User: A methionine sits amid the helical part of a site on my target, a GIY-YIG catalytic domain-containing protein from the Bacteroidota/Chlorobiota group. What suits the surface around it?

Target: MKTKKELKEEYKQMKIPMGVFQIKNIVNNKVLIDNSIDMESKWNRHKMELKFGNHWNGSFQKDWNEYGEENFVFEVLSELKKKEVDNINYNKELKTLQQMVTKELNTESIYK

Starting minibinder, 75 residues: MAEGERMNRASRRLFRRAVRFIYRYLRERGGRLARVTRRMARRAARIFHRLYNREGVPLTEALETAIARLARRRQ

Predicted structure:
């Protein structure tokens, strides 16, 4: 039987920290696509910027104000696993992954 | 099954993304590679998958190498 600490650590390790995600407006199905080496921290940053009214994406900010936080859902679209090799530019890797994911989406459904 | 391993859900999704990306990317660029078929894109995506998942090659390099191999075969 696993201890409570071991179960908690397994739960944390099931979360892949970096990748490509979307923030989906469930009212109109529009999405903001982003990437991060730490997706949870990046989502928290988006929420903070939206709460203060200074998000860089004006149409996303406008809908956040109109529909409210409860209508926006964070969804991981693709994970990027860290490799044990030095000298990997993960920002470049994440940009490539985001391009691949974005090719699947209807451009009219993306906040721009 | 000698290979034995089924690709997990995340790897299957990434493989399908690679197929679509290679296909659309090459057709949009035009020229000699604009005639790429979905079968050819799947073949390149298998190279990408092997490089990235089995040989530890970074994502961008694996994708570029797979596309370059496809371009060489079409000369």
């Amino acid at each position: 039987m696993k201890t409570k600490k071991e179960l908690k650590e397994e739960y944390k390790q099931m979360k892949i920290p970096m990748g490509v995600f979307q923030i989906k407006n469930i009212v109109n199905n529009k999405v903001l696509i982003d990437n991060s080496i730490d997706m949870e921290s990046k989502w928290n940053r988006h929420k903070m910027e939206l709460k203060f009214g200074n998000h860089w994406n004006g149409s996303f900010q406008k809908d956040w104000n109109e529909y409210g936080e409860e209508n926006f859902v964070f969804e991981v679209l693709s994970e990027l696993k860290k490799k044990e090799v030095d000298n990997i530019n993960y920002n470049k890797e994440l940009k490539t992954l985001q391009q691949m994911v974005t090719k699947e989406l209807n451009t009219e459904s993306i906040y721009k | 099954m000698a290979e034995g391993e089924r690709m997990n859900r995340a790897s299957r999704r990434l493989f399908r993304r690679a197929v679509r990306f290679i296909y659309r990317y090459l057709r949009e660029r035009g020229g000699r590679l604009a005639r790429v078929t979905r079968r050819m894109a799947r073949r390149a995506a298998r190279i990408f998958h092997r490089l990235y998942n089995r040989e530890g090659v970074p994502l961008t390099e694996a994708l570029e190498t797979a596309i370059a191999r496809l371009a060489r075969r079409r000369q």

Model: That methionine, target M100, meets binder F21 in helix 1 and L63 in helix 3. Charged target residues, including E93, K103 and E104, offer polar partners nearby. All structures and binding effects here are computed, not measured.

User: What do Y52Q and L59Y do together in the binder?

Model: Computed binding goes down sharply. Originally, Y52 in helix 2 contacts target K83, while L59 in helix 3 rests against target E93, T96 and L97. The mutant cannot be placed reliably, so its contacts offer no explanation. The start remains the parent, meaning the best design so far.

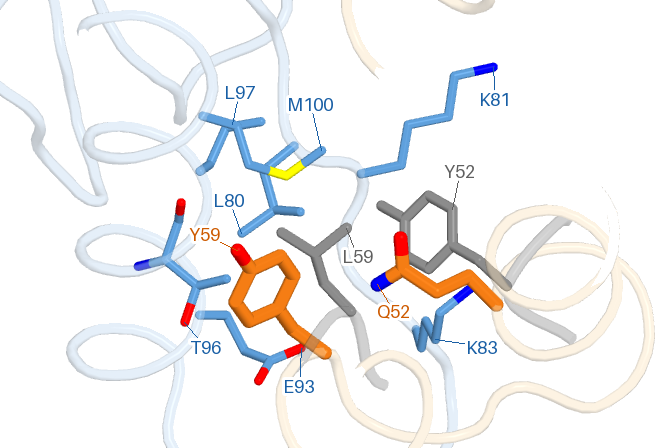
Y52Q and L59Y overlaid on the parent's pose, with old side chains gray, new ones orange and target residues, including K83, E93 and L97, blue. Dashes in these pictures mark polar contacts in a single prediction; some don't hold up in repeat predictions, and the text doesn't count them.

User: And P58L?

Model: It is predicted to be helpful and carries forward. This loop proline only grazes target I88 and E93, whereas leucine packs against both and target K83. Its longer reach probably outweighs losses elsewhere, including binder Y52's hold on K83.

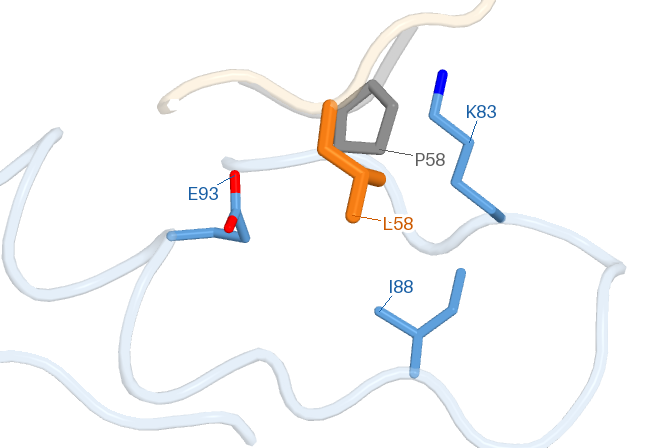
P58L beside target K83, I88 and E93.

User: What about A18F with G56N?

Model: The pair is computed to be strongly unfavorable. In helix 1, phenylalanine turns a glancing contact with target M100 into packing, while loop position 56 still only skims the target. Binder T60 loses its hydrogen bond to target T96, but neither substitution can be blamed individually.

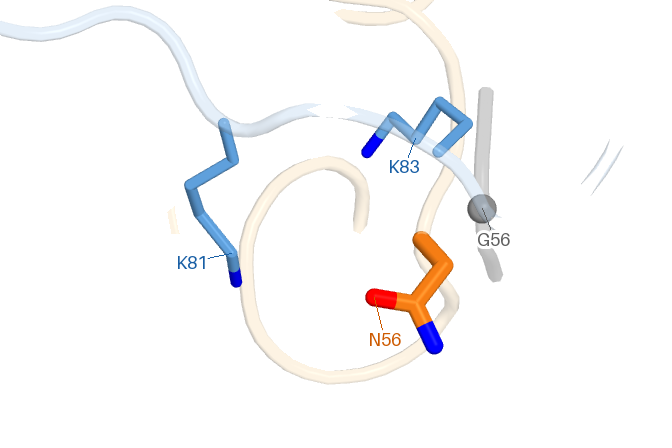
G56N beside target K81 and K83.

User: How does R17H fare?

Model: Computed binding holds level, so the parent stays. In helix 1, arginine makes a salt bridge with target E104 and a hydrogen bond with S78. Histidine instead hydrogen-bonds to E104 and the target's L77 backbone, apparently an even trade.

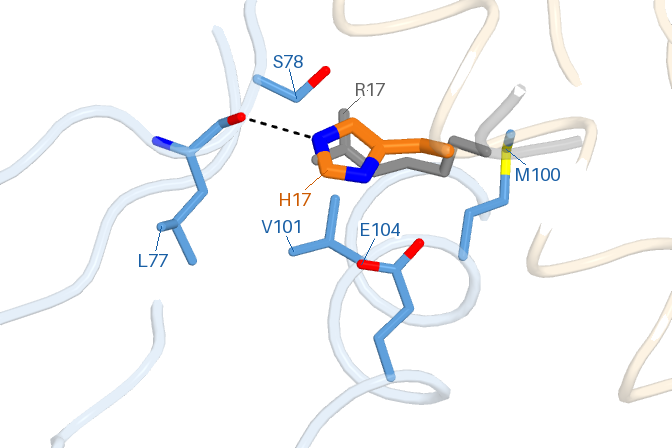
R17H near target L77, S78 and E104.

User: R24Y together with L63P?

Model: They are predicted to be very harmful. In the parent, R24 hydrogen-bonds to the target's K103 backbone and L63 touches target M100; the mutant has no dependable pose. Proline may disrupt helix 3, though the pairing leaves that uncertain.

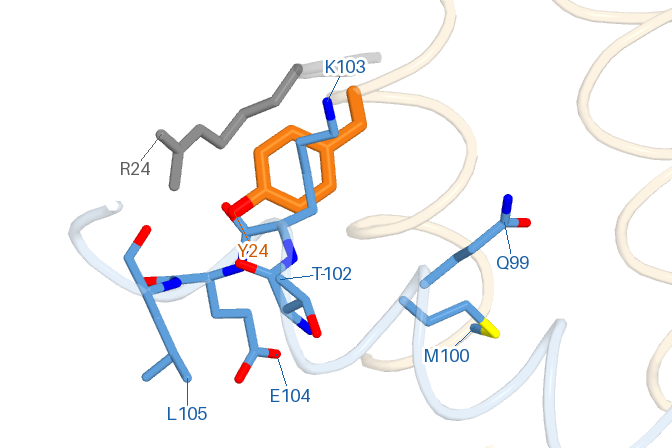
R24Y overlaid on the parent's pose near target K103 and E104.

User: What does R24S do?

Model: It is predicted to be harmless, without displacing the parent. The short serine loses the hydrogen bond to target K103, suggesting that this helix 1 contact is dispensable.

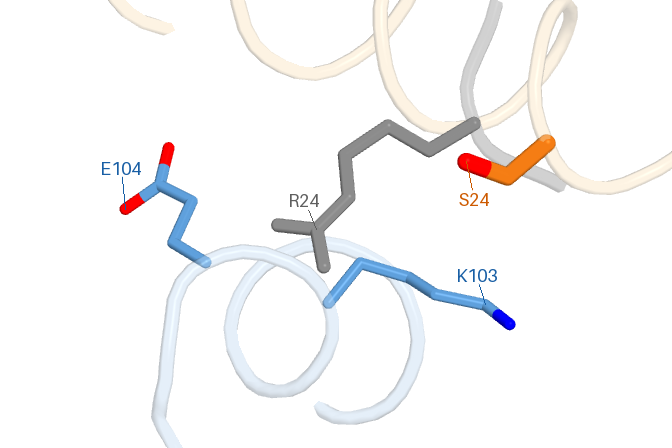
R24S beside target K103 and E104.

User: And Y52L?

Model: Computed binding goes down steeply. Tyrosine only brushes target L80, K81 and K83 in this parent, and leucine makes a backbone hydrogen bond to K83. These contacts do not explain the loss.

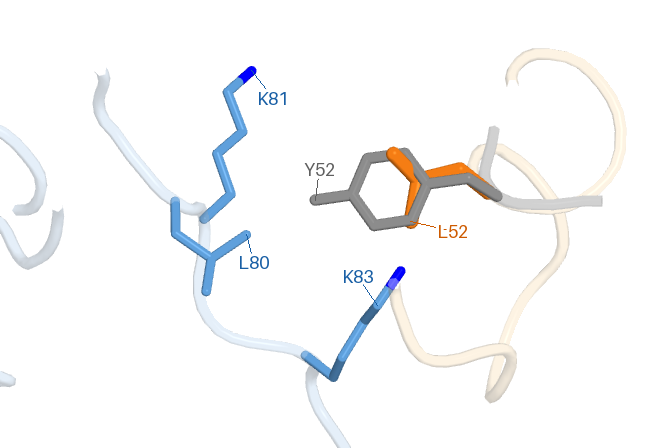
Y52L near target L80, K81 and K83.

User: What happens with R17Y?

Model: Computed binding goes up, and this mutant becomes the parent. Tyrosine gives up the salt bridge but lies against target S78, M100, V101 and E104 and hydrogen-bonds to the L77 backbone. A ring with a polar tip plausibly suits this partly hydrophobic patch. Binder R13 and Y52 also gain hydrogen bonds to the target's backbone.

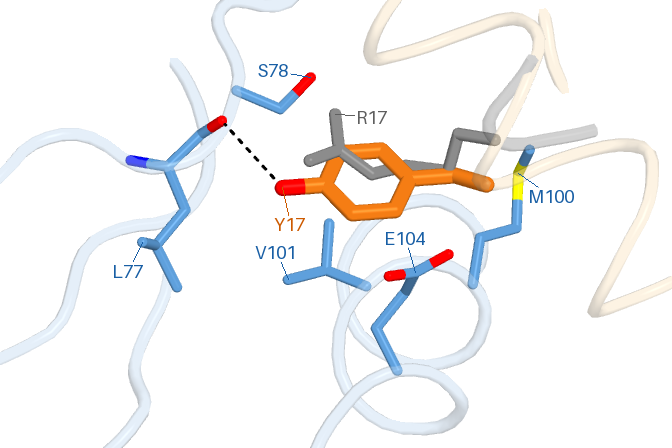
R17Y among target L77, S78, M100, V101 and E104.

User: R16K plus F21H?

Model: Together they are computed to be neutral and are not kept. In helix 1, position 16 goes from no stable contact to grazing target E104. Histidine retains phenylalanine's packing against target M100 and K103, perhaps enough to make losing target Q99 tolerable.

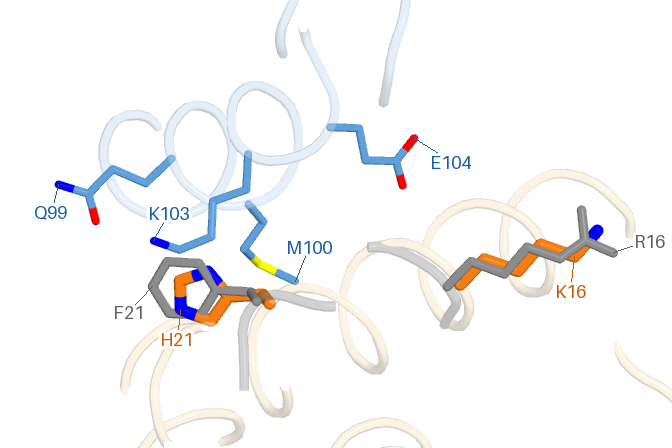
R16K and F21H near target Q99, M100, K103 and E104.

User: How about S11E with R24S?

Model: This pair is computed to be favorable, and both enter the parent. Position 11 in helix 1, previously without a steady partner, now brushes target K81, whose charge complements glutamate. Serine 24 stays against target K103 but hydrogen-bonds to E104 instead, and binder N53 gains a backbone hydrogen bond to K81. R24S alone is neutral in an earlier parent, which hints at a role for S11E without isolating it.

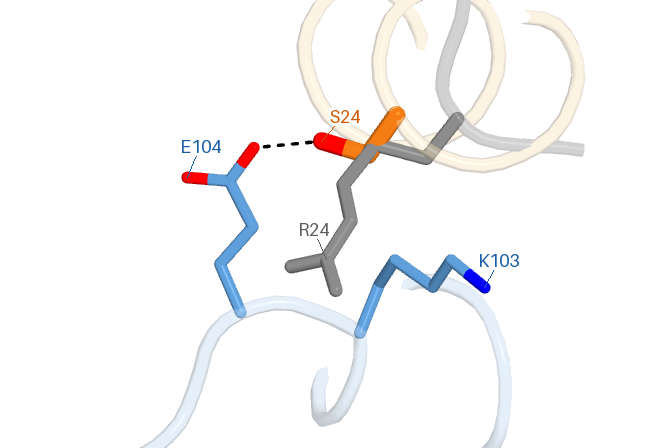
R24S with target K103 and E104.

User: What does Y17E do?

Model: It is predicted to be harmful. Tyrosine in this parent rests on target S78 and V101; glutamate keeps only V101. Binder R13 also loses its salt bridge to target E75. A negative charge may fit poorly near the target's acidic residues.

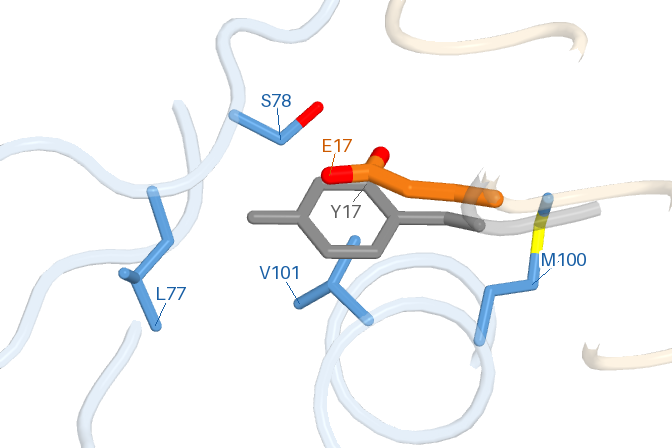
Y17E near target S78 and V101.

User: And R20I?

Model: Computed binding is essentially unchanged, so arginine stays. Isoleucine keeps this helix 1 position against target E104 and adds K103. E104 gains a salt bridge with binder R16 but loses its hydrogen bond with binder S24, changes that may cancel.

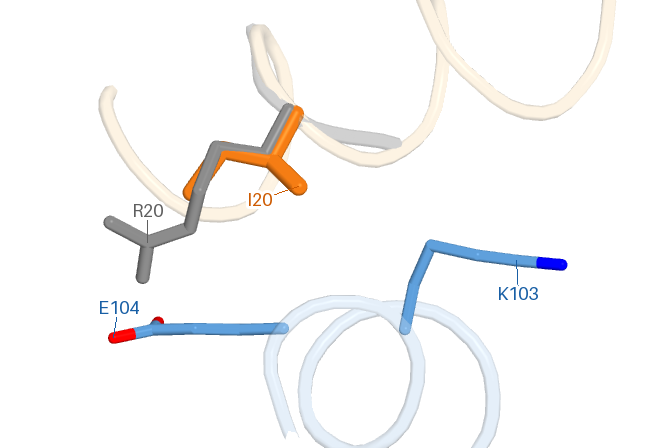
R20I beside target K103 and E104.

User: Y52L combined with L58F?

Model: The combination is computed to be unfavorable. Phenylalanine adds packing against target I88, but position 52 trades its contacts with target L80 and K81 for a backbone hydrogen bond to K83. Binder N53 loses its bonds to K81 too. Given its earlier result alone, Y52L is the likelier cause.

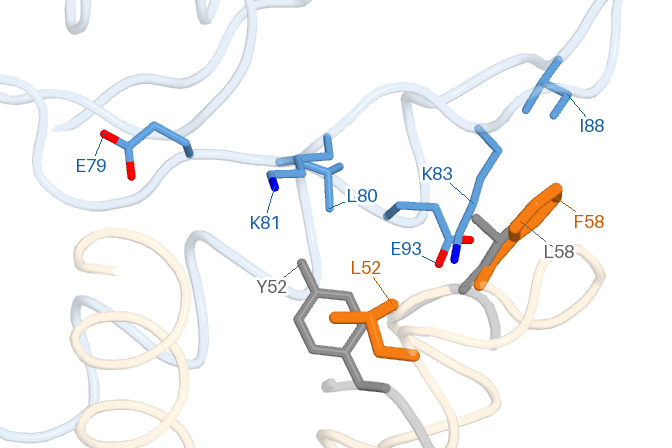
Y52L and L58F near target L80, K81, K83 and I88.

User: What about L59Y alone?

Model: Computed binding goes far down. Tyrosine keeps leucine's contacts with target L80, E93, T96 and L97 and adds M100, yet binder F21 loses target Q99, and binder S24 loses target K103 and E104. The bulky ring may push helix 1 out of position.

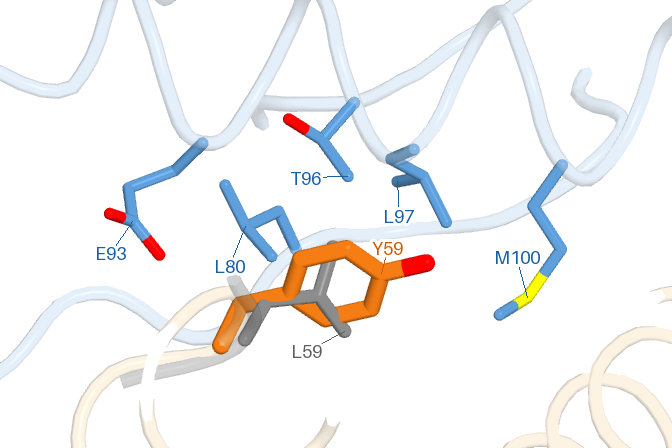
L59Y among target L80, T96, L97 and M100.

User: And L59I?

Model: This substitution is predicted to be harmless, though leucine stays. Isoleucine retains the same partners and adds packing against target E93 and M100. The pocket seems to accept an aliphatic side chain of leucine's size.

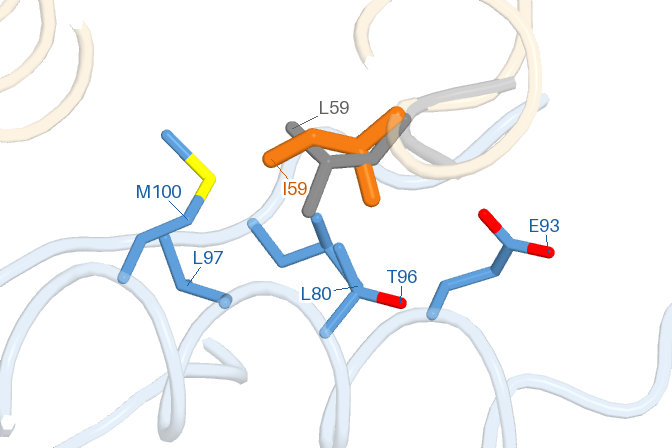
L59I among target L80, E93, T96, L97 and M100.

User: How does V57T fare?

Model: Computed binding stays about level, leaving the parent in place. Both side chains merely skim target K83 from the loop, which probably explains the indifference.

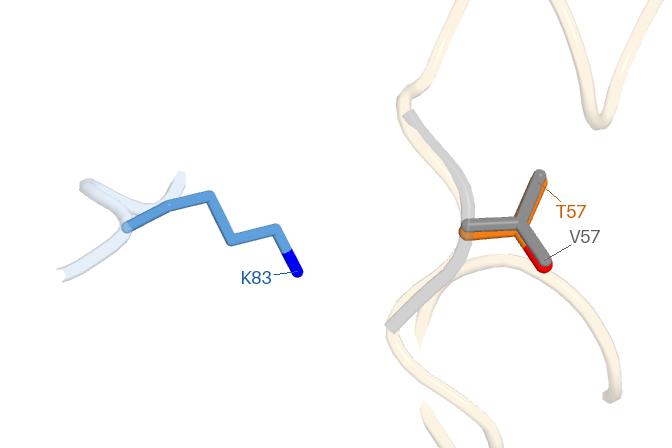
V57T beside target K83.

User: Y17W with S24H?

Model: The mutant's computed binding goes down. Tryptophan keeps target V101 but loses S78, while histidine keeps target K103 but loses the hydrogen bond to E104. Binder R13 also sheds contacts with the target's strand, as it does with Y17E. That points toward position 17, although either substitution could contribute.

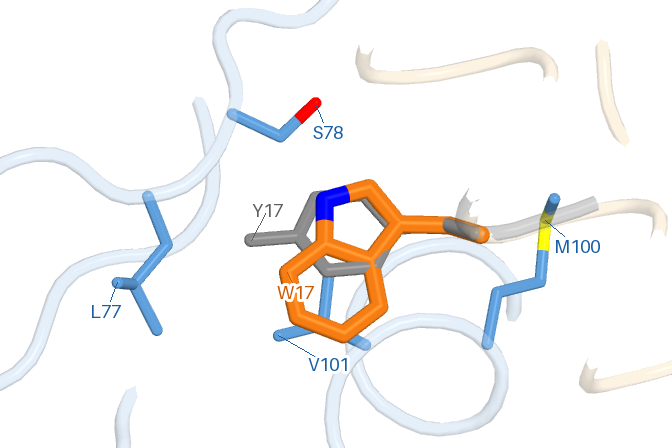
Y17W near target L77, S78 and V101.

User: What does R13K do?

Model: It is computed to be neutral and is not carried forward. From helix 1, arginine forms a salt bridge with target E75 and hydrogen-bonds to the V76 and L77 backbones. Lysine keeps only the L77 bond, so the others appear dispensable, and their loss alone may not explain the position 17 results.

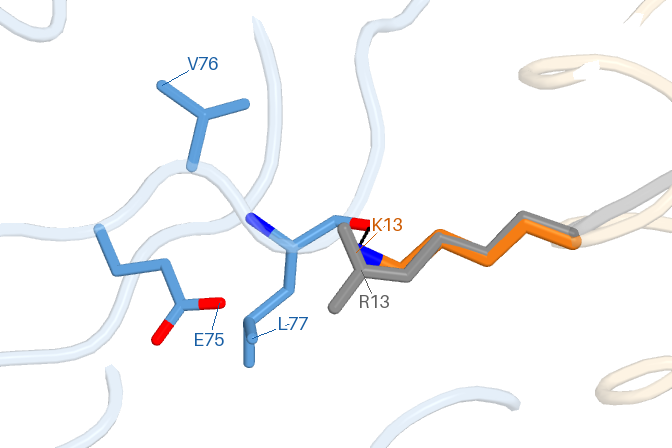
R13K beside target E75, V76 and L77.

User: Which design is best overall?

Model: The one carrying S11E, R17Y, R24S and P58L. Its computed binding is far above the start's, and its interface is confidently predicted.

Sequence: MAEGERMNRAERRLFRYAVRFIYSYLRERGGRLARVTRRMARRAARIFHRLYNREGVLLTEALETAIARLARRRQ

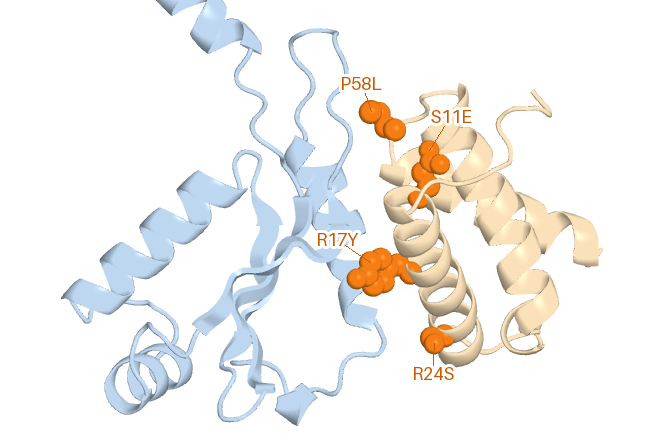
The final complex, with the target pale blue, the binder pale orange and side chains differing from the start as orange spheres.

User: What does this target want from a binder?

Model: The predictions favor hydrophobic packing bordered by hydrogen bonds. On the binder, that means tyrosine at 17 against target S78 and V101, tyrosine at 52 against target L80 and K81, leucine at 58 against target K83 and E93, and leucine or isoleucine at 59 against target L80, T96 and L97. Binder F21, F48 and L63 cover target M100, binder T60 hydrogen-bonds to target E93 and T96, and binder E28 pairs with target K103, though no single substitution tests these.

Binder E11 and S24 are favored together, while 13, 20 and 57 tolerate the replacements tried. The predictions argue against glutamate at 17, leucine at 52 and tyrosine at 59. Less certainly, because each comes with a second substitution, they also disfavor tryptophan at 17, phenylalanine at 18 and proline at 63.